# Tuning a helical minibinder against an AbiV family protein

The target is an AbiV family abortive infection protein from Flavobacteriaceae, or possibly one domain of it. The binding site is a long helical surface of aliphatic side chains, tryptophans and glycines, interspersed with charged residues.

Target sequence: MRKFINLSAIESRGLDIVIYNNARQLRKDAILLAETNKSYSSATSLLILSSEEVIKATLVFLHSQGYKVYLIKGAKRFFSDHKIRHEVAQLVEVGSSLMETITIWEEQREKPLFKTKVKWLDWGLNGLNDLVKSVQPLVDSGKRIEKLQEFNDLKNQGLYVNYKDKLLTPQFQIDADEYTTVKNIVERTFKFYKSLRLLYHPSIEKHLSKKKIMKVREDLELLINDAFKDFEFNNNRKSYE

The binder has 72 residues, arranged as an N-terminal loop and two helices.

Starting design: GFSPPGNSPMHKLHYKMSAKALKMLLKRYQEAQKEQEKSGDGKDKKFFRALAAFIEDIMKAFIDELESLAAQ

Here is the predicted structure of the unmutated complex.
């Protein structure tokens, strides 16, 4: 039986869009539950499931574009293991913060903030400003990584009543603030996938120069390949116990 | 809960990749500094170099901290 992991790059083209459409529907349903019924716990669980679907779409798309994502250790579990997909979501968050840092740096160089009569002072003030703004996504990303490590547990907490010395209900454990935090992270995951599609869309040249497109693709390719090459996915840590 | 930096395998990868990204930006800054120095006022070169060196030292300190966190 052939599975996603067994498809060639050419066979995988366009299949990511089908998965993405499902992810988008789940996210829309989650937002509706929160906004209409204030059902924040159920909405949070559904957002986390939508995140897993957009991660599947991201993996299929990257493979379809020639990225070596199916060659890494543990890739066979990408489409069958909830926990590995949340680890992939953490890699997406790493990649998102790195690309934001690079993008902010490049944009600031095109639109310098300080334009005094003293050019060396402008260079210094703009350099410091560019550095501060460019590193902010890296500083923020550590907390989002921690939250993503909680996603499998949060999904279950949002669905099931439990008893541990007292009655624990989803509505008590997950409030609007928790929902908002999860939503913001999930929307970043969706944005990463959509940005990848735009970057490789044939009409991107209507919006960016060919030189800039090639530079962004090259930067992204190096960063993703290095991250996947250097990272060992969890090899069932529970099985070691 | 506390302010300590995260130390999971994913956090350590993040620090490592962040250091690589900052090294790339440092190289780009140094190349741009050389081009800006060519077009600048010759009398101001001393101040330009001192300020650029200060910014480079901040970036290098960031890179060193990230690499230290990744190695823990």
């Amino acid at each position: 039986m052939r599975k996603f992991i067994n498809l060639s790059a050419i066979e995988s083209r366009g299949l990511d869009i089908v998965i993405y459409n499902n992810a988008r529907q789940l996210r829309k349903d989650a937002i509706l539950l929160a906004e209409t019924n204030k059902s924040y716990s159920s909405a949070t669980s559904l957002l986390i499931l939508s995140s897993e679907e957009v991660i599947k779409a991201t993996l299929v798309f990257l493979h379809s574009q020639g990225y070596k994502v199916y060659l890494i250790k543990g890739a066979k579990r990408f489409f069958s293991d909830h926990k590995i997909r949340h680890e992939v979501a953490q890699l997406v968050e790493v990649g998102s913060s790195l690309m934001e840092t690079i993008t902010i740096w490049e944009e600031q160089r095109e639109k310098p903030l300080f334009k005094t009569k003293v050019k060396w002072l402008d260079w210094g003030l703009n350099g410091l400003n560019d550095l501060v703004k460019s590193v902010q996504p890296l500083v923020d990303s550590g907390k989002r990584i921690e939250k993503l490590q909680e996603f499998n547990d949060l999904k279950n907490q949002g669905l099931y009543v439990n008893y541990k010395d007292k009655l624990l209900t989803p509505q008590f454990q997950i409030d609007a603030d928790e929902y908002t935090t999860v939503k913001n992270i999930v929307e970043r995951t969706f944005k990463f996938y959509k940005s990848l599609r735009l970057l490789y869309h044939p009409s991107i040249e209507k919006h960016l120069s060919k030189k800039k497109i090639m530079k962004v693709r090259e930067d992204l390719e190096l960063l993703i390949n290095d991250a996947f090459k250097d990272f060992e996915f969890n090899n069932n840590r529970k099985s070691y116990e | 809960g506390f302010s300590p930096p995260g130390n999971s395998p994913m956090h350590k990868l993040h620090y490592k990749m962040s250091a690589k990204a900052l090294k790339m930006l440092l190289k780009r800054y140094q190349e741009a500094q050389k081009e800006q120095e060519k077009s600048g006022d010759g009398k101001d070169k001393k101040f330009f170099r001192a300020l650029a060196a200060f910014i480079e030292d901040i970036m290098k300190a960031f890179i060193d901290e990230l690499e230290s966190l990744a190695a823990q």

All structures and effects on binding described here are computed, not measured. Each variant is built on and compared with the working design, meaning the best one so far.

## The start of helix 1 and the turn between helices

If phenylalanine in place of His11 is tested, it should come out behind the starting design. Early in helix 1, the histidine lies against target Gly142, Ile145 and Glu146 and hydrogen bonds to the Gly142 backbone. Phenylalanine keeps the packing but cannot form that bond, which probably explains the setback. Binder Ser8 also loses its hydrogen bond to target Gln149. His11 stays.

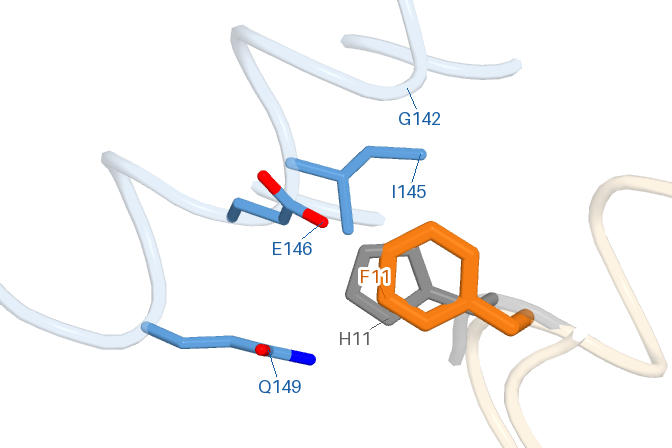
Phenylalanine in place of His11 near target Gly142, Ile145, Glu146 and Gln149, with the old side chain gray, the new one orange and target residues blue. These views use one predicted model apiece and draw its polar contacts as dashes; a bond that most other predictions lack is treated as absent in the text.

Taken as a pair, serine in place of Gln33 and isoleucine in place of Gly40 are predicted to favor binding. The glutamine rests against target Trp123, and serine keeps that contact while adding a hydrogen bond. In the turn, where glycine made no lasting contact, isoleucine reaches target Lys119, whose long hydrocarbon stem can suit a nonpolar partner. Either edit could be responsible, and both enter the working design.

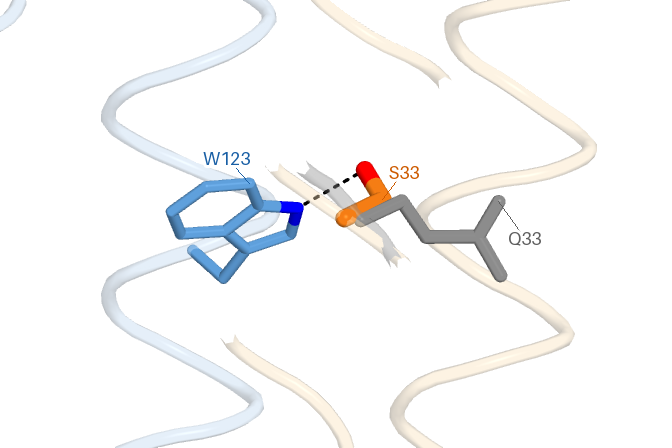
Serine in place of Gln33, beside target Trp123.

## The N-terminal loop and helix 2

With phenylalanine in place of Ser3, the complex is predicted to be more stable. The serine has no steady partner, whereas the ring settles on target Val135 and Val139. Binder Phe2 and Pro4 join it on this patch, suggesting that a hydrophobic side chain here draws the neighboring loop onto the target. The edit is kept.

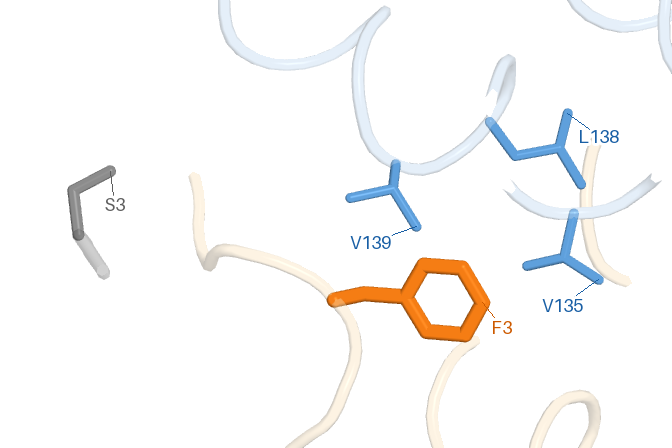
Phenylalanine in place of Ser3 near target Val135, Leu138 and Val139, with the old binder superimposed on the new pose.

With alanine in place of Leu51, modelled engagement with the target likely intensifies. The leucine in helix 2 presses on target Trp120 and Gly124, which alanine only grazes. However, binder Ile55 now reaches target Gly124, and binder Tyr29 meets target Arg109. A glycine lets another helix approach closely, so removing bulk opposite it may help the binder seat itself. Ala51 is carried forward.

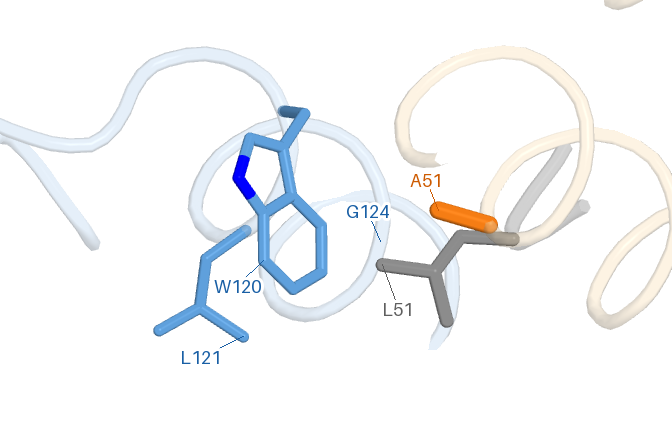
Alanine in place of Leu51, facing target Trp120, Leu121 and Gly124.

If leucine in place of Phe3 and glutamate in place of Ile58 are tested together, the variant should trail the working design. Leucine still meets target Val139, but binder Phe2 and Pro4 leave the valine patch. Ile58 sits against target Leu131, a nonpolar partner that the charged glutamate hardly reaches. Both losses are plausible causes, and neither edit is kept.

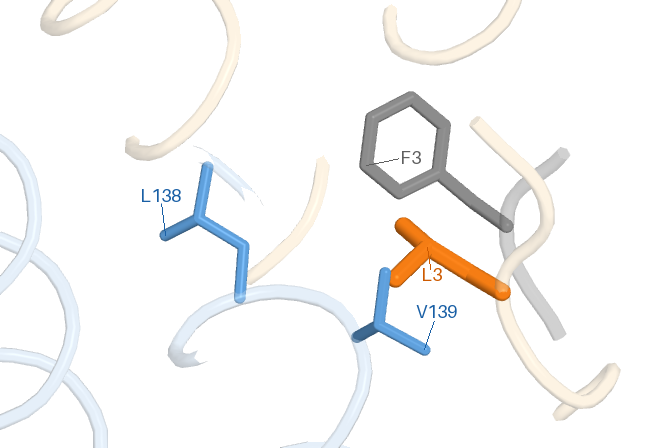
Leucine in place of Phe3, near target Leu138 and Val139.

## Along helix 1

Taken together, leucine in place of Met24 and arginine in place of Leu25 appear to disfavor binding in the prediction. In the working design, Met24 lies against target Asp219, while the shorter leucine finds no regular partner. Arginine preserves the contact of Leu25 with target Trp105 but brings a charge to it. Binder Leu22 also loses its hold on target Val135 and Leu138, hinting at a wider disturbance. The effects cannot be separated, and both edits are dropped.

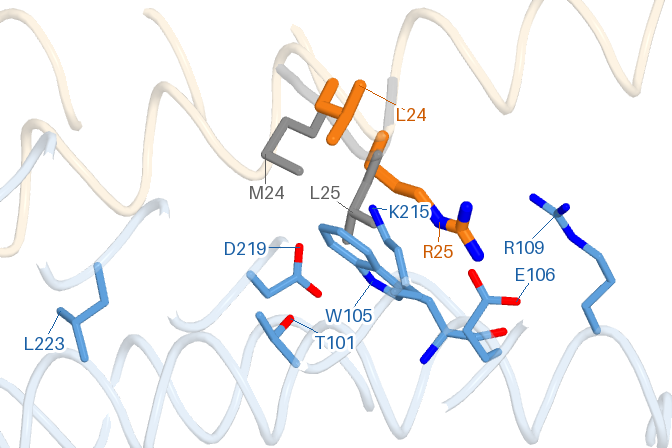
Leucine in place of Met24 and arginine in place of Leu25, with target residues including Trp105, Arg109 and Asp219.

Once proline stands in place of Leu13, the computed complex is less stable. The leucine only brushes target Leu91, Ala227 and Asp230, so little direct packing is at stake. Proline makes no steady contact, and binder His11 loses its packing against target Gly142. Because proline lacks the backbone hydrogen that helices use for bonding, a disturbed helix is a likely cause. Leu13 remains.

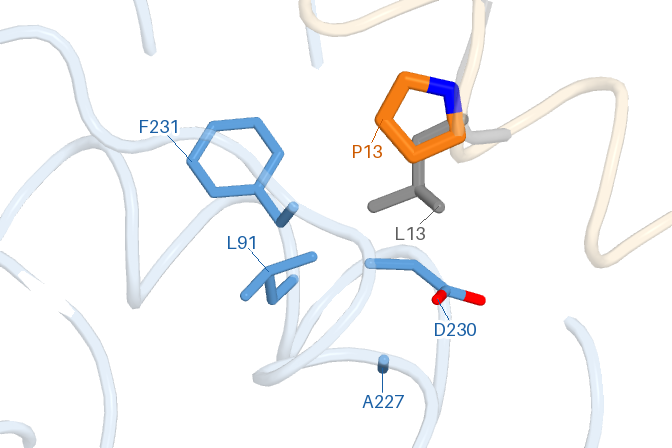
Proline in place of Leu13, near target Leu91, Ala227, Asp230 and Phe231.

## Around the target's tryptophans

With leucine in place of Phe47, predicted engagement likely remains steady. Both side chains lean on target Trp120 from helix 2, which suggests that this contact calls for nonpolar surface and does not depend on an aromatic ring. The working design keeps Phe47.

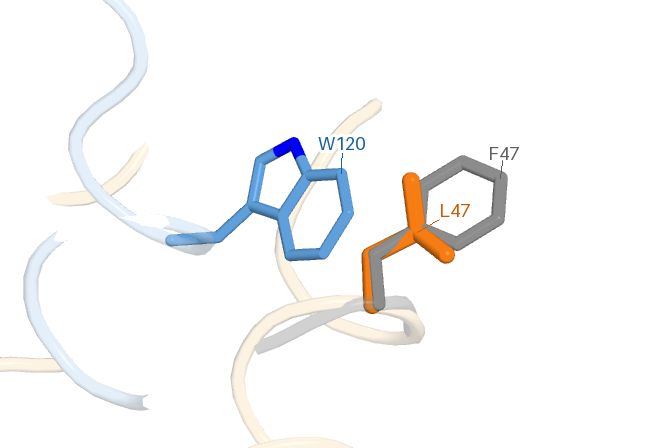
Leucine in place of Phe47, beside target Trp120.

If glutamine in place of Ser39 is tested, it should come out about level with the working design. At the end of helix 1, either residue merely skims target Lys119. Exchanging small and large polar side chains at this margin seems to matter little, and Ser39 stays.

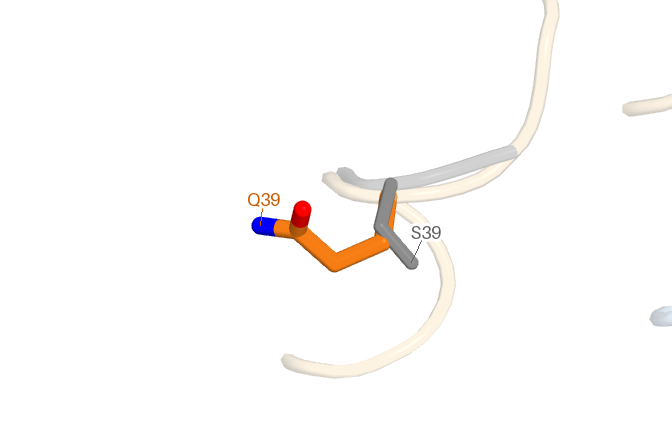
Glutamine in place of Ser39, with no target residue close enough to be drawn.

Taken on its own, histidine in place of Arg28 appears roughly neutral for predicted binding. Arginine forms salt bridges with target Glu106 and Asp219 but also sits near the positive charge of target Lys215. Histidine gives all this up for glancing contact with target Trp105 and Arg109. Lost attraction and relieved repulsion may approximately cancel. Arg28 is retained.

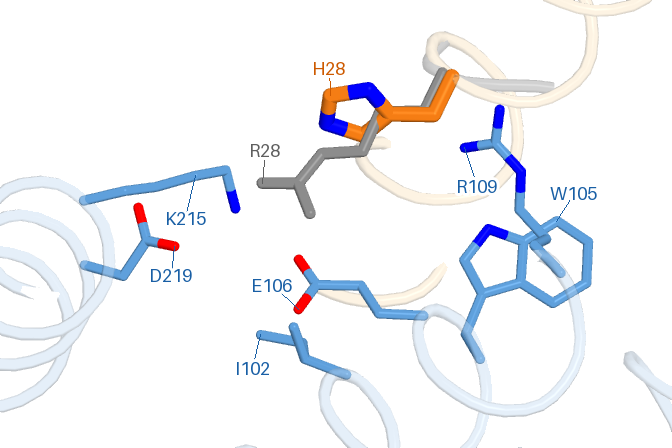
Histidine in place of Arg28, among target Trp105, Glu106, Arg109, Lys215 and Asp219.

## The aliphatic patch and the interface edges

With leucine in place of Ser18 and valine in place of Phe62, the complex is predicted to be far less stable. Ser18 fits against target Leu138, and the larger leucine also reaches target Leu98. Nearby, binder His14 trades its hydrogen bond to the target Leu138 backbone for one to target Ser97. Phe62 covers target Leu131 and Val135, but valine holds neither, and binder Phe2 leaves the valine patch too. Crowding at position 18, lost packing at position 62 or both could explain the large drop. Neither edit is kept.

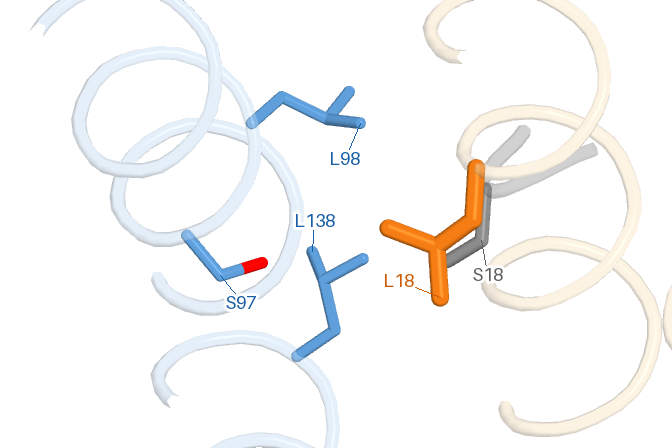
Leucine in place of Ser18, near target Ser97, Leu98 and Leu138.

For the variant with histidine in place of Arg28 and isoleucine in place of Phe47, engagement is expected to hold about steady. The histidine again gives up the salt bridges, this time forming a hydrogen bond to target Trp105. Isoleucine takes over the packing on target Trp120. This fits the tolerance already seen at both positions, and the working design is unchanged.

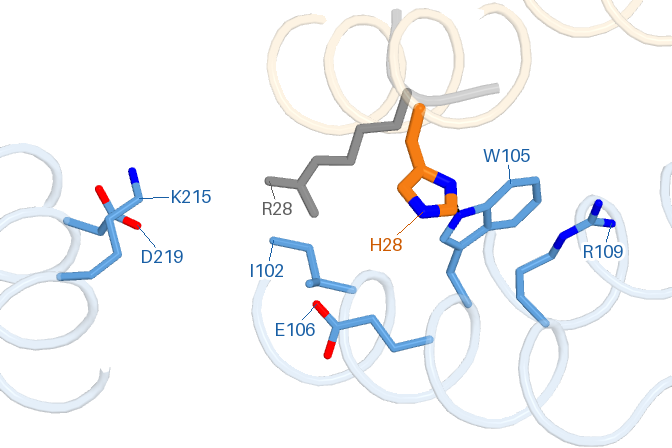
Histidine in place of Arg28 in the paired variant, with target residues including Trp105, Glu106 and Asp219.

If asparagine in place of Pro9 is tested, it should roughly match the working design. The proline at the start of helix 1 has no persistent target contact, and asparagine comes only just within reach of target Phe231. The position appears peripheral, and Pro9 stays.

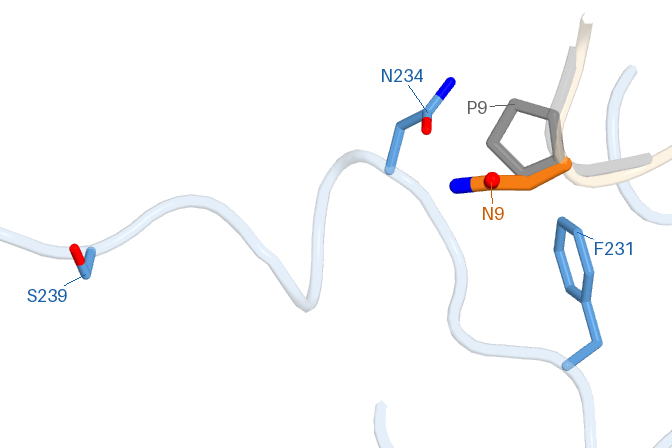
Asparagine in place of Pro9, near target Phe231, Asn234 and Ser239.

Taken together, methionine in place of Leu22 and proline in place of Asp44 appear to leave computed binding about the same. Leu22 touches target Val135 and Leu138, while methionine keeps only Leu138. Proline loosens the contact that Asp44 makes with target Trp120. Position 44 lies near the beginning of helix 2, where proline is generally easier to accommodate than deeper in a helix. Neither edit is adopted.

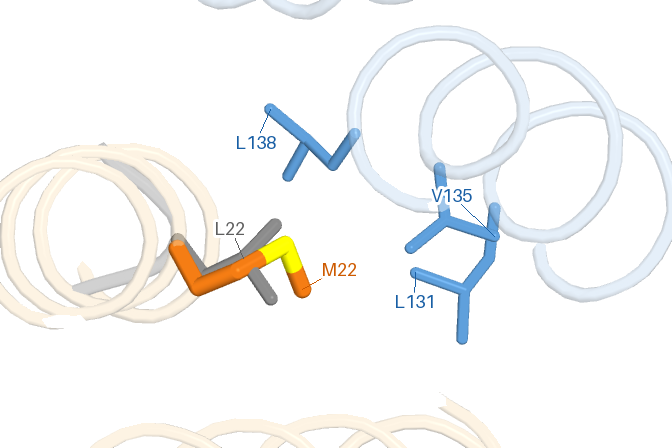
Methionine in place of Leu22, near target Leu131, Val135 and Leu138.

With isoleucine in place of Phe47 as the only edit, the modelled complex is about equally stable. Like phenylalanine and leucine, isoleucine rests on target Trp120, supporting the view that several hydrophobic shapes serve here. Phe47 remains.

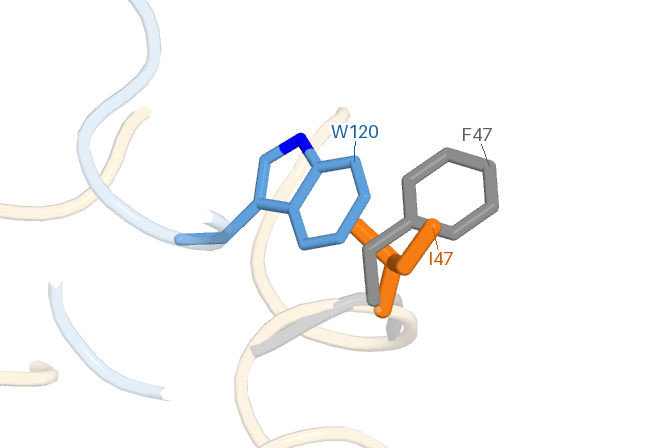
Isoleucine in place of Phe47, beside target Trp120.

## The whole interface

The best design overall carries phenylalanine in place of Ser3, serine in place of Gln33, isoleucine in place of Gly40 and alanine in place of Leu51. It is predicted to bind far better than the starting design, and its interface is modelled with confidence.

Final design: GFFPPGNSPMHKLHYKMSAKALKMLLKRYQEASKEQEKSIDGKDKKFFRAAAAFIEDIMKAFIDELESLAAQ

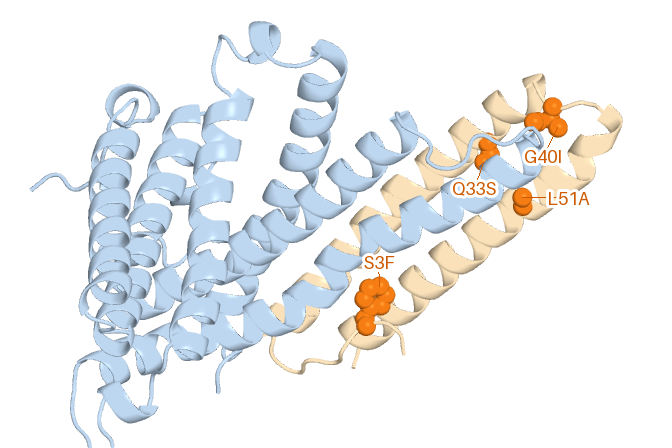
The final complex, with the target pale blue, the binder pale orange and side chains that differ from the start shown as orange spheres.

The predictions favor hydrophobic cover for target Leu131, Val135 and Val139, supplied by binder Phe2, Phe3, Pro4, Leu22, Ile58 and Phe62. In helix 1, Met10 and Met17 add nonpolar packing, His11 and His14 hydrogen bond to the target backbone, and Lys16 and Lys20 pair with target Asp230 and Asp226.

Around the target's tryptophans, the favored binder has a small residue at position 51, opposite target Gly124, and the combination of Ser33 and Ile40. Binder Leu25, Tyr29 and Phe48 lie against the tryptophan rings. Position 47 accepts phenylalanine, leucine or isoleucine, and positions 9, 28 and 39 tolerate the alternatives tried.

The predictions argue against removing the hydrogen bond of His11 or placing proline at position 13. With less certainty about each individual edit, they also discourage new charges at binder positions 25 and 58, shorter or smaller side chains at 3, 24 and 62, and extra bulk at 18.